# Shaping a nanobody against a retron DinI-like protein

A tryptophan on a helix is the landmark of this site on the DinI-like protein of Escherichia coli retron Ec67. Around it lie hydrophobic strand residues, polar loops and several acidic side chains.

Target sequence: MRIEIMIDKEQKISQSTLDALESELYRNLRPLYPKTVIRIRKGSSNGVELTGLQLDEERKQVMKIMQKVWEDDSWLH

Starting nanobody: EVQLVESGGGLVQPGRSLTLSCAASGFSILFTKMGWYRQAPGKQRELVAAIYKREIEYADSVKGRFTISRDNAKNSIYLQMNSLRPEDTALYYCAAYSDSGSDTPDYWGQGTQVTVSS

A model of the two together, with the target as the first chain:
């Protein structure tokens, strides 16, 4: 599974925060999807793209995990 | 291209409820501060509710009656409006912020009319 995350460059989110987000996503996703690869970039808008999943239920599960990680501030530094 | 499309407005009696919906396209709402604004005739557009992560803000005039929510799978936000009053009559806009720390949205929908009248 591959996750491409675009963060709007107008968002004032530090690189250390994005690095922590990446680490927390790996921690939550690799137990279920061991070959997970995540890329976070800054760009023109907020975006999420998932590739390498065959089932809609897998896509929904991954999106729910990402939402929980993003909304849970415990991983922020 | 960023698009926000509101729906669910209408004419309702005082004390009734409505649910507004906003479908977003061209960006993901997952990482985006989103909001609802309203504009009554002759008045300035005012914040009704905003949501970012688990942080939710409401205008004092709607606290306890309105609820903002998000469905990331549908890339949509909602406004549940309970105990509607005539003063809630306005054009309701969905909004998105390029910067979650800003008080000024960068993207707006066309609006959906809510009219509360006997």
């Amino acid at each position: 599974m591959r996750i491409e995350i675009m963060i709007d460059k107008e968002q004032k989110i530090s690189q250390s925060t994005l690095d922590a987000l990446e680490s927390e996503l790996y921690r939550n996703l690799r137990p279920l999807y061991p070959k997970t690869v995540i890329r976070i970039r800054k760009g023109s808008s907020n975006g999420v793209e998932l590739t390498g999943l065959q089932l809609d239920e897998e896509r929904k599960q991954v999106m729910k995990i990402m939402q929980k990680v993003w909304e849970d501030d415990s991983w922020l530094h | 291209e960023v698009q926000l499309v509101e729906s669910g407005g209408g004419l309702v009696q005082p004390g009734r409820s409505l649910t507004l919906s906003c479908a977003a396209s061209g960006f993901s709402i997952l990482f985006t501060k989103m909001g609802w604004y309203r504009q009554a005739p002759g008045k300035q557009r005012e914040l009704v509710a905003a949501i970012y992560k688990r942080e939710i803000e409401y205008a004092d005039s709607v606290k306890g009656r309105f609820t903002i929510s998000r469905d990331n799978a549908k890339n949509s936000i909602y406004l549940q409006m309970n105990s509607l009053r005539p003063e809630d009559t306005a054009l309701y806009y969905c909004a998105a912020y390029s910067d979650s720390g800003s008080d000024t949205p960068d993207y707006w929908g066309q609006g959906t009319q809510v009219t509360v009248s006997s």

All structures and effects on binding are a prediction model's presumably reasonable guesses, not measurements. Numbering runs sequentially along each chain rather than by an antibody scheme, and residues belong to the binder unless marked as the target's.

At the start, L30 and F31 of CDR1 meet target W70, with F31 also resting on target I5, I7 and V48. CDR2 lies against target W70 and E71, and CDR3 reaches target E10, Q11 and K12. Each step modifies the working design, the best so far, and is compared with it.

## Step 1

Problem: What does R54K do in CDR2?

Solution: Predicted binding is essentially unchanged, and the starting design stays. Either positive side chain rests against target E71. The salt bridge from K53 to target D73 disappears without evident net cost.

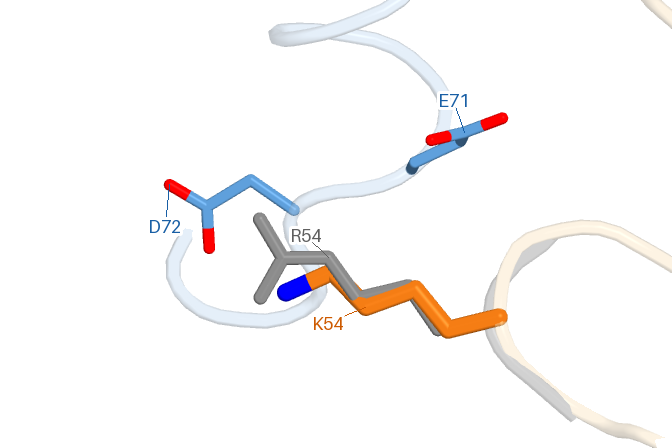
R54K beside target E71 and D72, with the old side chain gray, the new one orange and target residues blue. The close-ups each come from a single predicted structure, whose polar contacts are dashed; the text counts only contacts that most of the models share.

## Step 2

Problem: How does I29V/E55K/S100P, spanning all three CDRs, fare?

Solution: Predicted affinity is slightly higher, and this becomes the working design. E55K removes a negative charge near target D73, P100 sits against target Q11 where serine only grazed it, and R54 gains a salt bridge to target D72. Position 29 makes no lasting contact either way. Less repulsion and closer packing are both plausible causes.

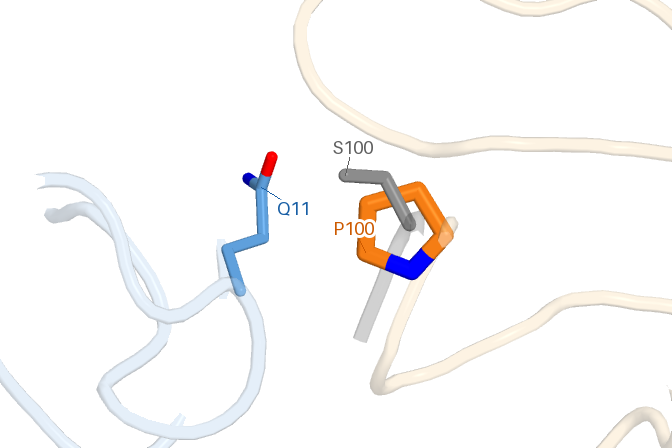
S100P beside target Q11.

## Step 3

Problem: What follows from F27T/R54K/D99N?

Solution: Predicted binding is improved, and all three are kept. Position 27 in CDR1 still only brushes target N46. K54 stays on target E71 without arginine's bridge to target D72, while N99 trades a salt bridge with target K12 for packing on target E10. Removing a negative charge near that glutamate may help, but the contacts do not clearly explain the gain.

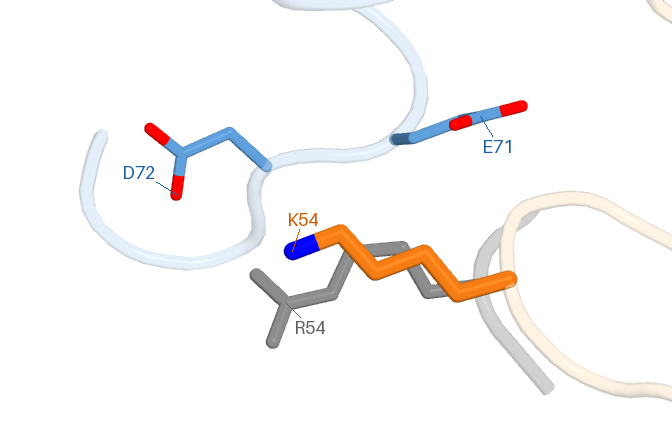
R54K with target E71 and D72.

## Step 4

Problem: Does T27S in CDR1 make a difference?

Solution: Predicted affinity stays level, so T27 remains. Both side chains merely skim target N46, which suggests that threonine's extra methyl group matters little here.

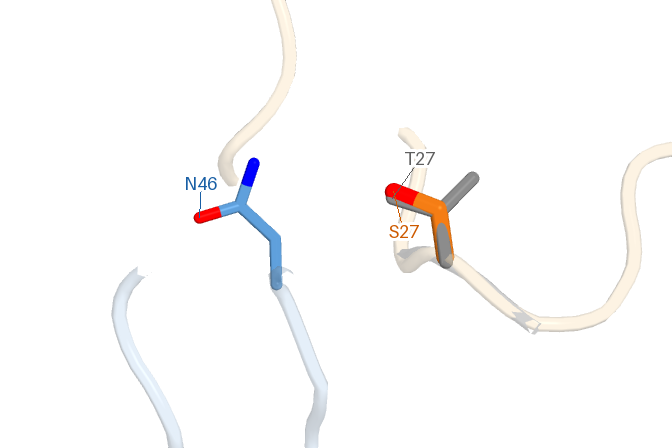
T27S next to target N46.

## Step 5

Problem: What happens with S28Q, one position along?

Solution: Predicted binding improves slightly, and Q28 joins the working design. The main-chain hydrogen bond with target N46 persists, and the longer side chain extends its packing from target G47 to V48, which F31 stops contacting. Greater reach along this strand probably supplies the small gain.

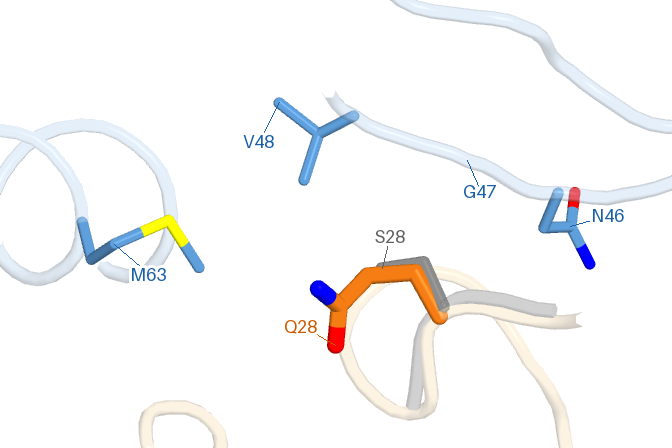
S28Q with target N46, G47, V48 and M63.

## Step 6

Problem: What is the effect of G26Y/P100W, in CDR1 and CDR3?

Solution: Predicted affinity is far lower, and the pair is dropped. G26 lay lightly against target S45 and N46, and P100 against target Q11, but the variant cannot be placed reliably. Large aromatic rings may crowd these spots, or the loops may depend on glycine's flexibility or proline's rigidity.

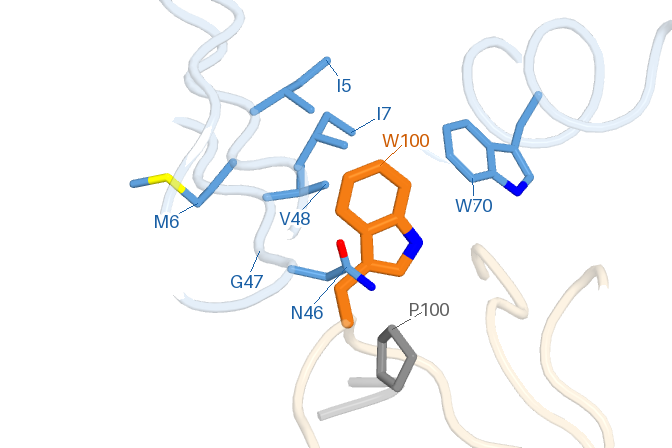
P100W, with the old binder laid onto the new pose, and target residues including I5, I7, N46 and W70.

## Step 7

Problem: How does the design respond to T32S/K54R/N99P?

Solution: Predicted binding is greatly reduced, so none is kept. S32 preserves the hydrogen bond to target N46, and R54 adds a hydrogen bond to the backbone of target E71 and a salt bridge to target D73. Position 99 remains marginal, but its neighbour S98 loses its hold on target E10 and Q11. Proline may distort CDR3, though its effect is not isolated.

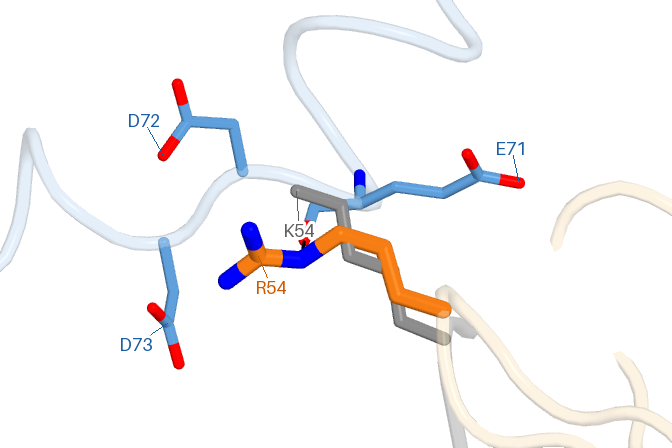
K54R with target E71, D72 and D73.

## Step 8

Problem: What does K54R/P100S bring?

Solution: Predicted affinity is lower, and the working design stands. R54 again adds polar contacts with target E71 and D73, but S100 hardly reaches target Q11, and Y52 loses its hydrogen bond to that residue. Loosening around this glutamine may outweigh anything arginine offers.

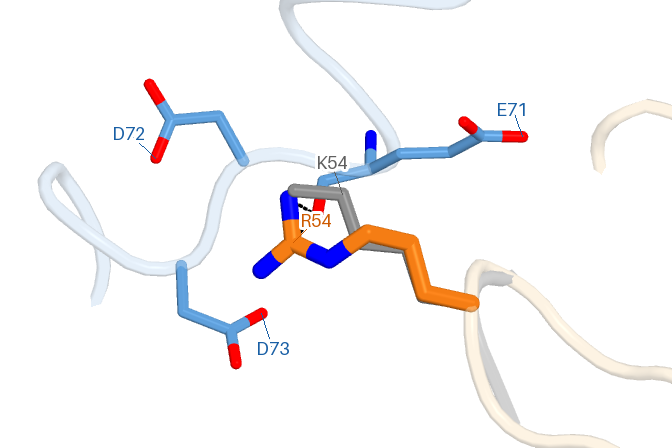
K54R alongside target E71, D72 and D73.

## Step 9

Problem: How does T32Q in CDR1 compare?

Solution: It reduces predicted binding, so T32 stays. Glutamine still hydrogen-bonds to target N46, yet S98 loses its main-chain bond with target Q11. The longer side chain may shift the neighbouring loop in order to reach the same partner.

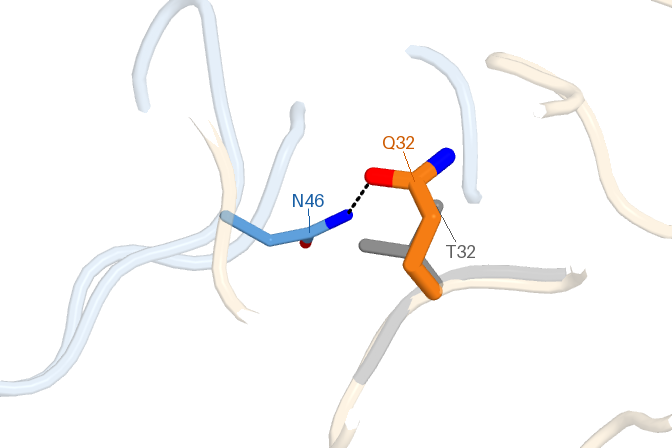
T32Q beside target N46.

## Step 10

Problem: What comes of G26Q/F31N/K53M?

Solution: Predicted affinity falls sharply, and the set is discarded. No trustworthy pose emerges. F31 had covered target I5, I7 and W70, K53 had leaned on target W70, and G26 was peripheral. A small polar asparagine is a poor match for that hydrophobic patch, making F31N a likely but unproven cause.

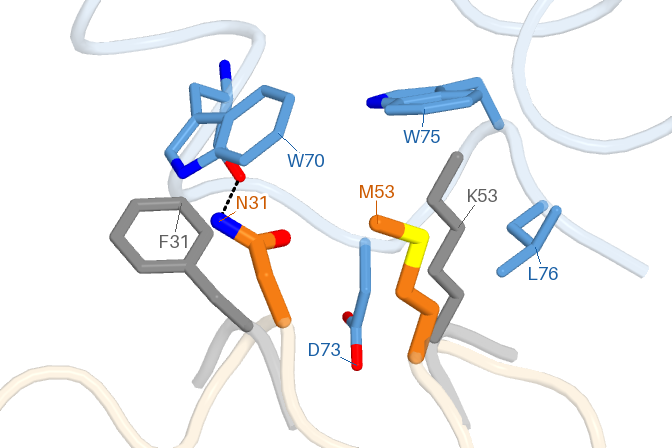
F31N and K53M, with the old binder laid onto the new pose, and target W70, D73, W75 and L76.

## Step 11

Problem: Where does T32Q/S98N/N99H lead?

Solution: Predicted binding is much weaker, and nothing carries forward. N98 only grazes the target, whereas serine packed against target E10 and bonded to the backbone of target Q11. H99 settles on target K12, and Q32 keeps the bond to target N46. T32Q is unfavorable alone, and the looser position 98 probably adds to the loss.

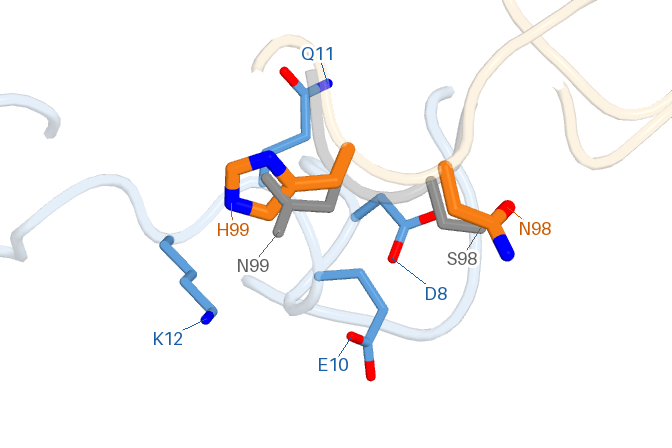
S98N and N99H with target D8, E10, Q11 and K12.

## Step 12

Problem: What is the result of T27F/Q28S/I56L?

Solution: Predicted affinity is lower, leaving the working design in place. S28 keeps the main-chain bond with target N46 but no longer reaches target V48. Position 27 stays marginal, and position 56 in CDR2 has no stable contact. The loss fits step 5 in reverse, although the other substitutions may contribute.

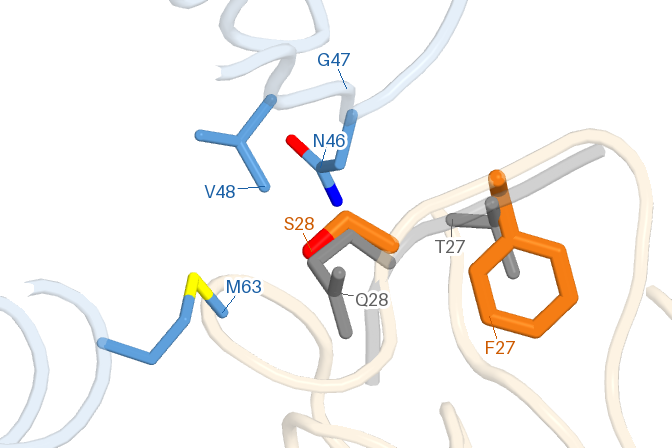
Q28S and T27F with target N46, G47, V48 and M63.

## Step 13

Problem: How does Q28F/T32S/Y52G turn out?

Solution: Predicted binding is severely reduced, and the variant is set aside. Its pose is too uncertain to read. Previously Q28 and T32 held target N46, while Y52 lay on target W70 and hydrogen-bonded to target Q11. Glycine can fill neither of tyrosine's roles, which may explain much of the loss.

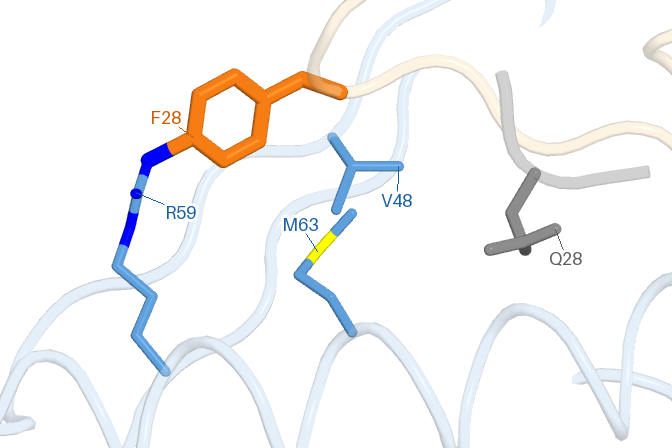
Q28F, with the old binder laid onto the new pose, and target V48, R59 and M63.

## Step 14

Problem: What does I56L/S98R change?

Solution: Predicted affinity is higher, and both enter the working design. R98 gives up serine's main-chain bond with target Q11 but stays on target E10, forms a salt bridge with target D8 and hydrogen-bonds to the backbone of target S44. A long, positive side chain suits this acidic corner. Since L56 stays clear of the target, arginine is the likelier contributor, though it is not tested alone.

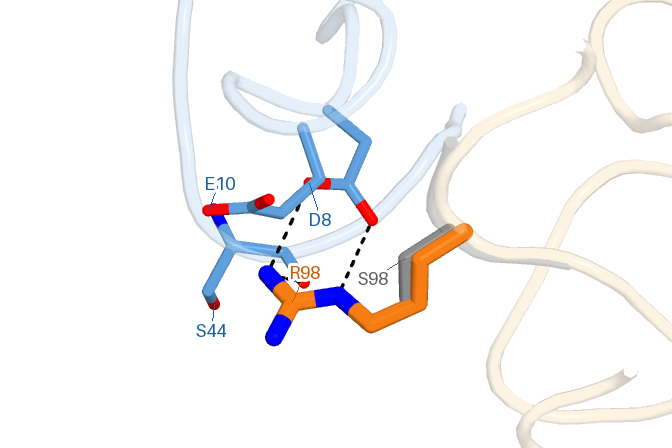
S98R with target D8, E10 and S44.

## Step 15

Problem: What happens with Q28F/P100G?

Solution: Predicted binding is about the same, so Q28 and P100 remain. F28 keeps glutamine's contacts and adds target M63, while G100 replaces packing on target Q11 with a backbone hydrogen bond. Each may be tolerated, or their effects may cancel.

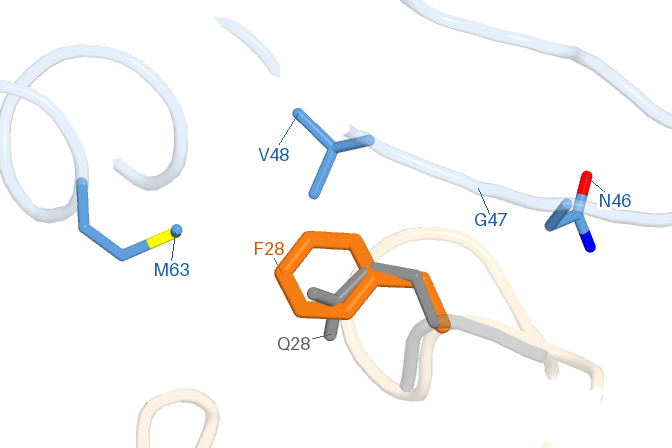
Q28F with target N46, G47, V48 and M63.

## Step 16

Problem: How does F31I/K53Y/K54D fare?

Solution: Predicted affinity is far lower, and none is adopted. The model finds no dependable arrangement. Isoleucine may cover target I5, I7 and W70 less well than phenylalanine's ring. The substitutions also remove both lysines from target E71 and introduce an aspartate that could repel it.

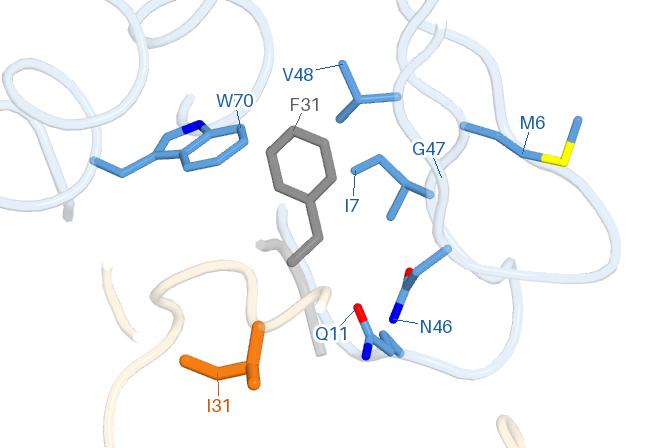
F31I with target residues including I7, Q11, N46 and W70.

## Step 17

Problem: What does R98S/N99D do in CDR3?

Solution: Predicted binding is reduced, so R98 and N99 stay. S98 regains the main-chain bond with target Q11, and D99 the salt bridge with target K12, but the links to target D8 and S44 vanish. This acidic stretch appears to prefer a more positive loop.

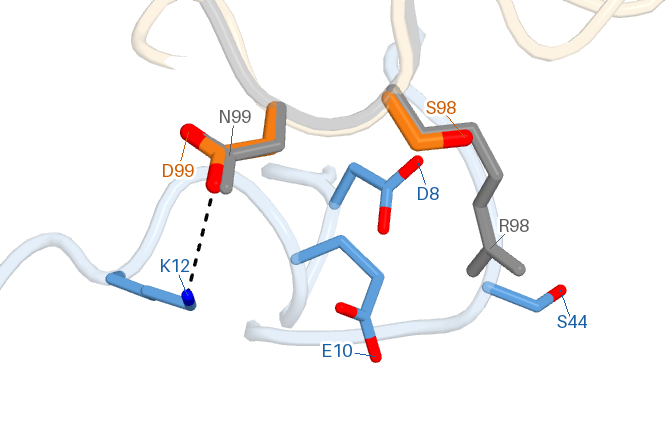
R98S and N99D with target D8, E10, K12 and S44.

## Step 18

Problem: What follows from Q28S/K54R/R98S?

Solution: A large drop in predicted affinity rules this variant out. S28 lets go of target V48, and S98 retains only target E10. R54 adds a hydrogen bond to the backbone of target E71, apparently too little to offset shorter side chains in both CDR1 and CDR3.

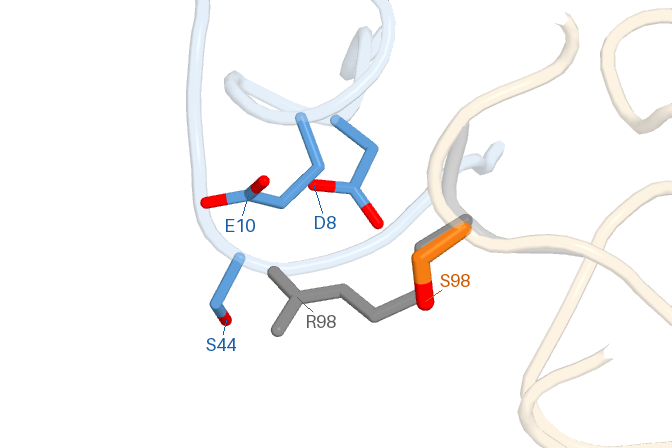
R98S with target D8, E10 and S44.

## Step 19

Problem: How does Q28S/K54R/N99P compare?

Solution: Predicted binding is reduced, and the working design holds. S28 again loses target V48, R54 bonds to the backbone of target E71, and P99 only brushes target E10. Y52 also loses its hydrogen bond to target Q11. The lost contacts may be responsible, but the substitutions cannot be separated.

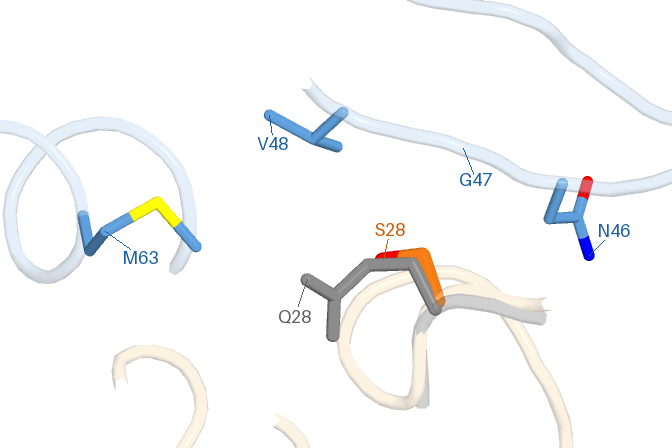
Q28S with target N46, G47, V48 and M63.

## The best design

The best design comes from step 14 and carries F27T/S28Q/I29V/R54K/E55K/I56L/S98R/D99N/S100P. Its predicted affinity is far higher than the starting design's, and its interface is modelled with confidence.

Final sequence: EVQLVESGGGLVQPGRSLTLSCAASGTQVLFTKMGWYRQAPGKQRELVAAIYKKKLEYADSVKGRFTISRDNAKNSIYLQMNSLRPEDTALYYCAAYRNPGSDTPDYWGQGTQVTVSS

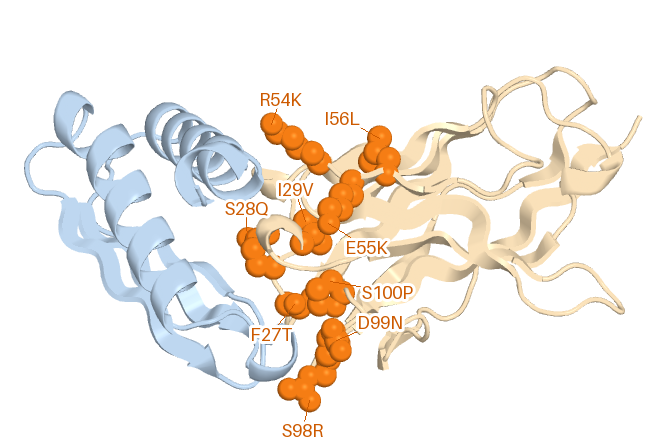
The final complex, with the target pale blue, the binder pale orange and side chains that differ from the start as orange spheres.

## What this target wants

The predictions favor a hydrophobic centre, with L30, F31 and Y52 around target W70 and F31 extending to target I5 and I7. Variants lacking either aromatic ring have much lower predicted affinity, though each carries other substitutions too. Nearby, the predictions favor compact threonine at 32 for target N46, and a side chain at 28 long enough to reach target V48.

At the acidic edges, they favor arginine at 98, facing target D8 and E10, and positive residues at 53 and 54 by target E71. Neutral asparagine at 99 and proline at 100, against target Q11, accompany predicted gains.

The predictions argue against glutamine at 32 and, less directly, against acidic residues at 54, 55 or 99, proline at 99, and bulky residues at 26 or 100. An added salt bridge does not by itself ensure higher predicted affinity.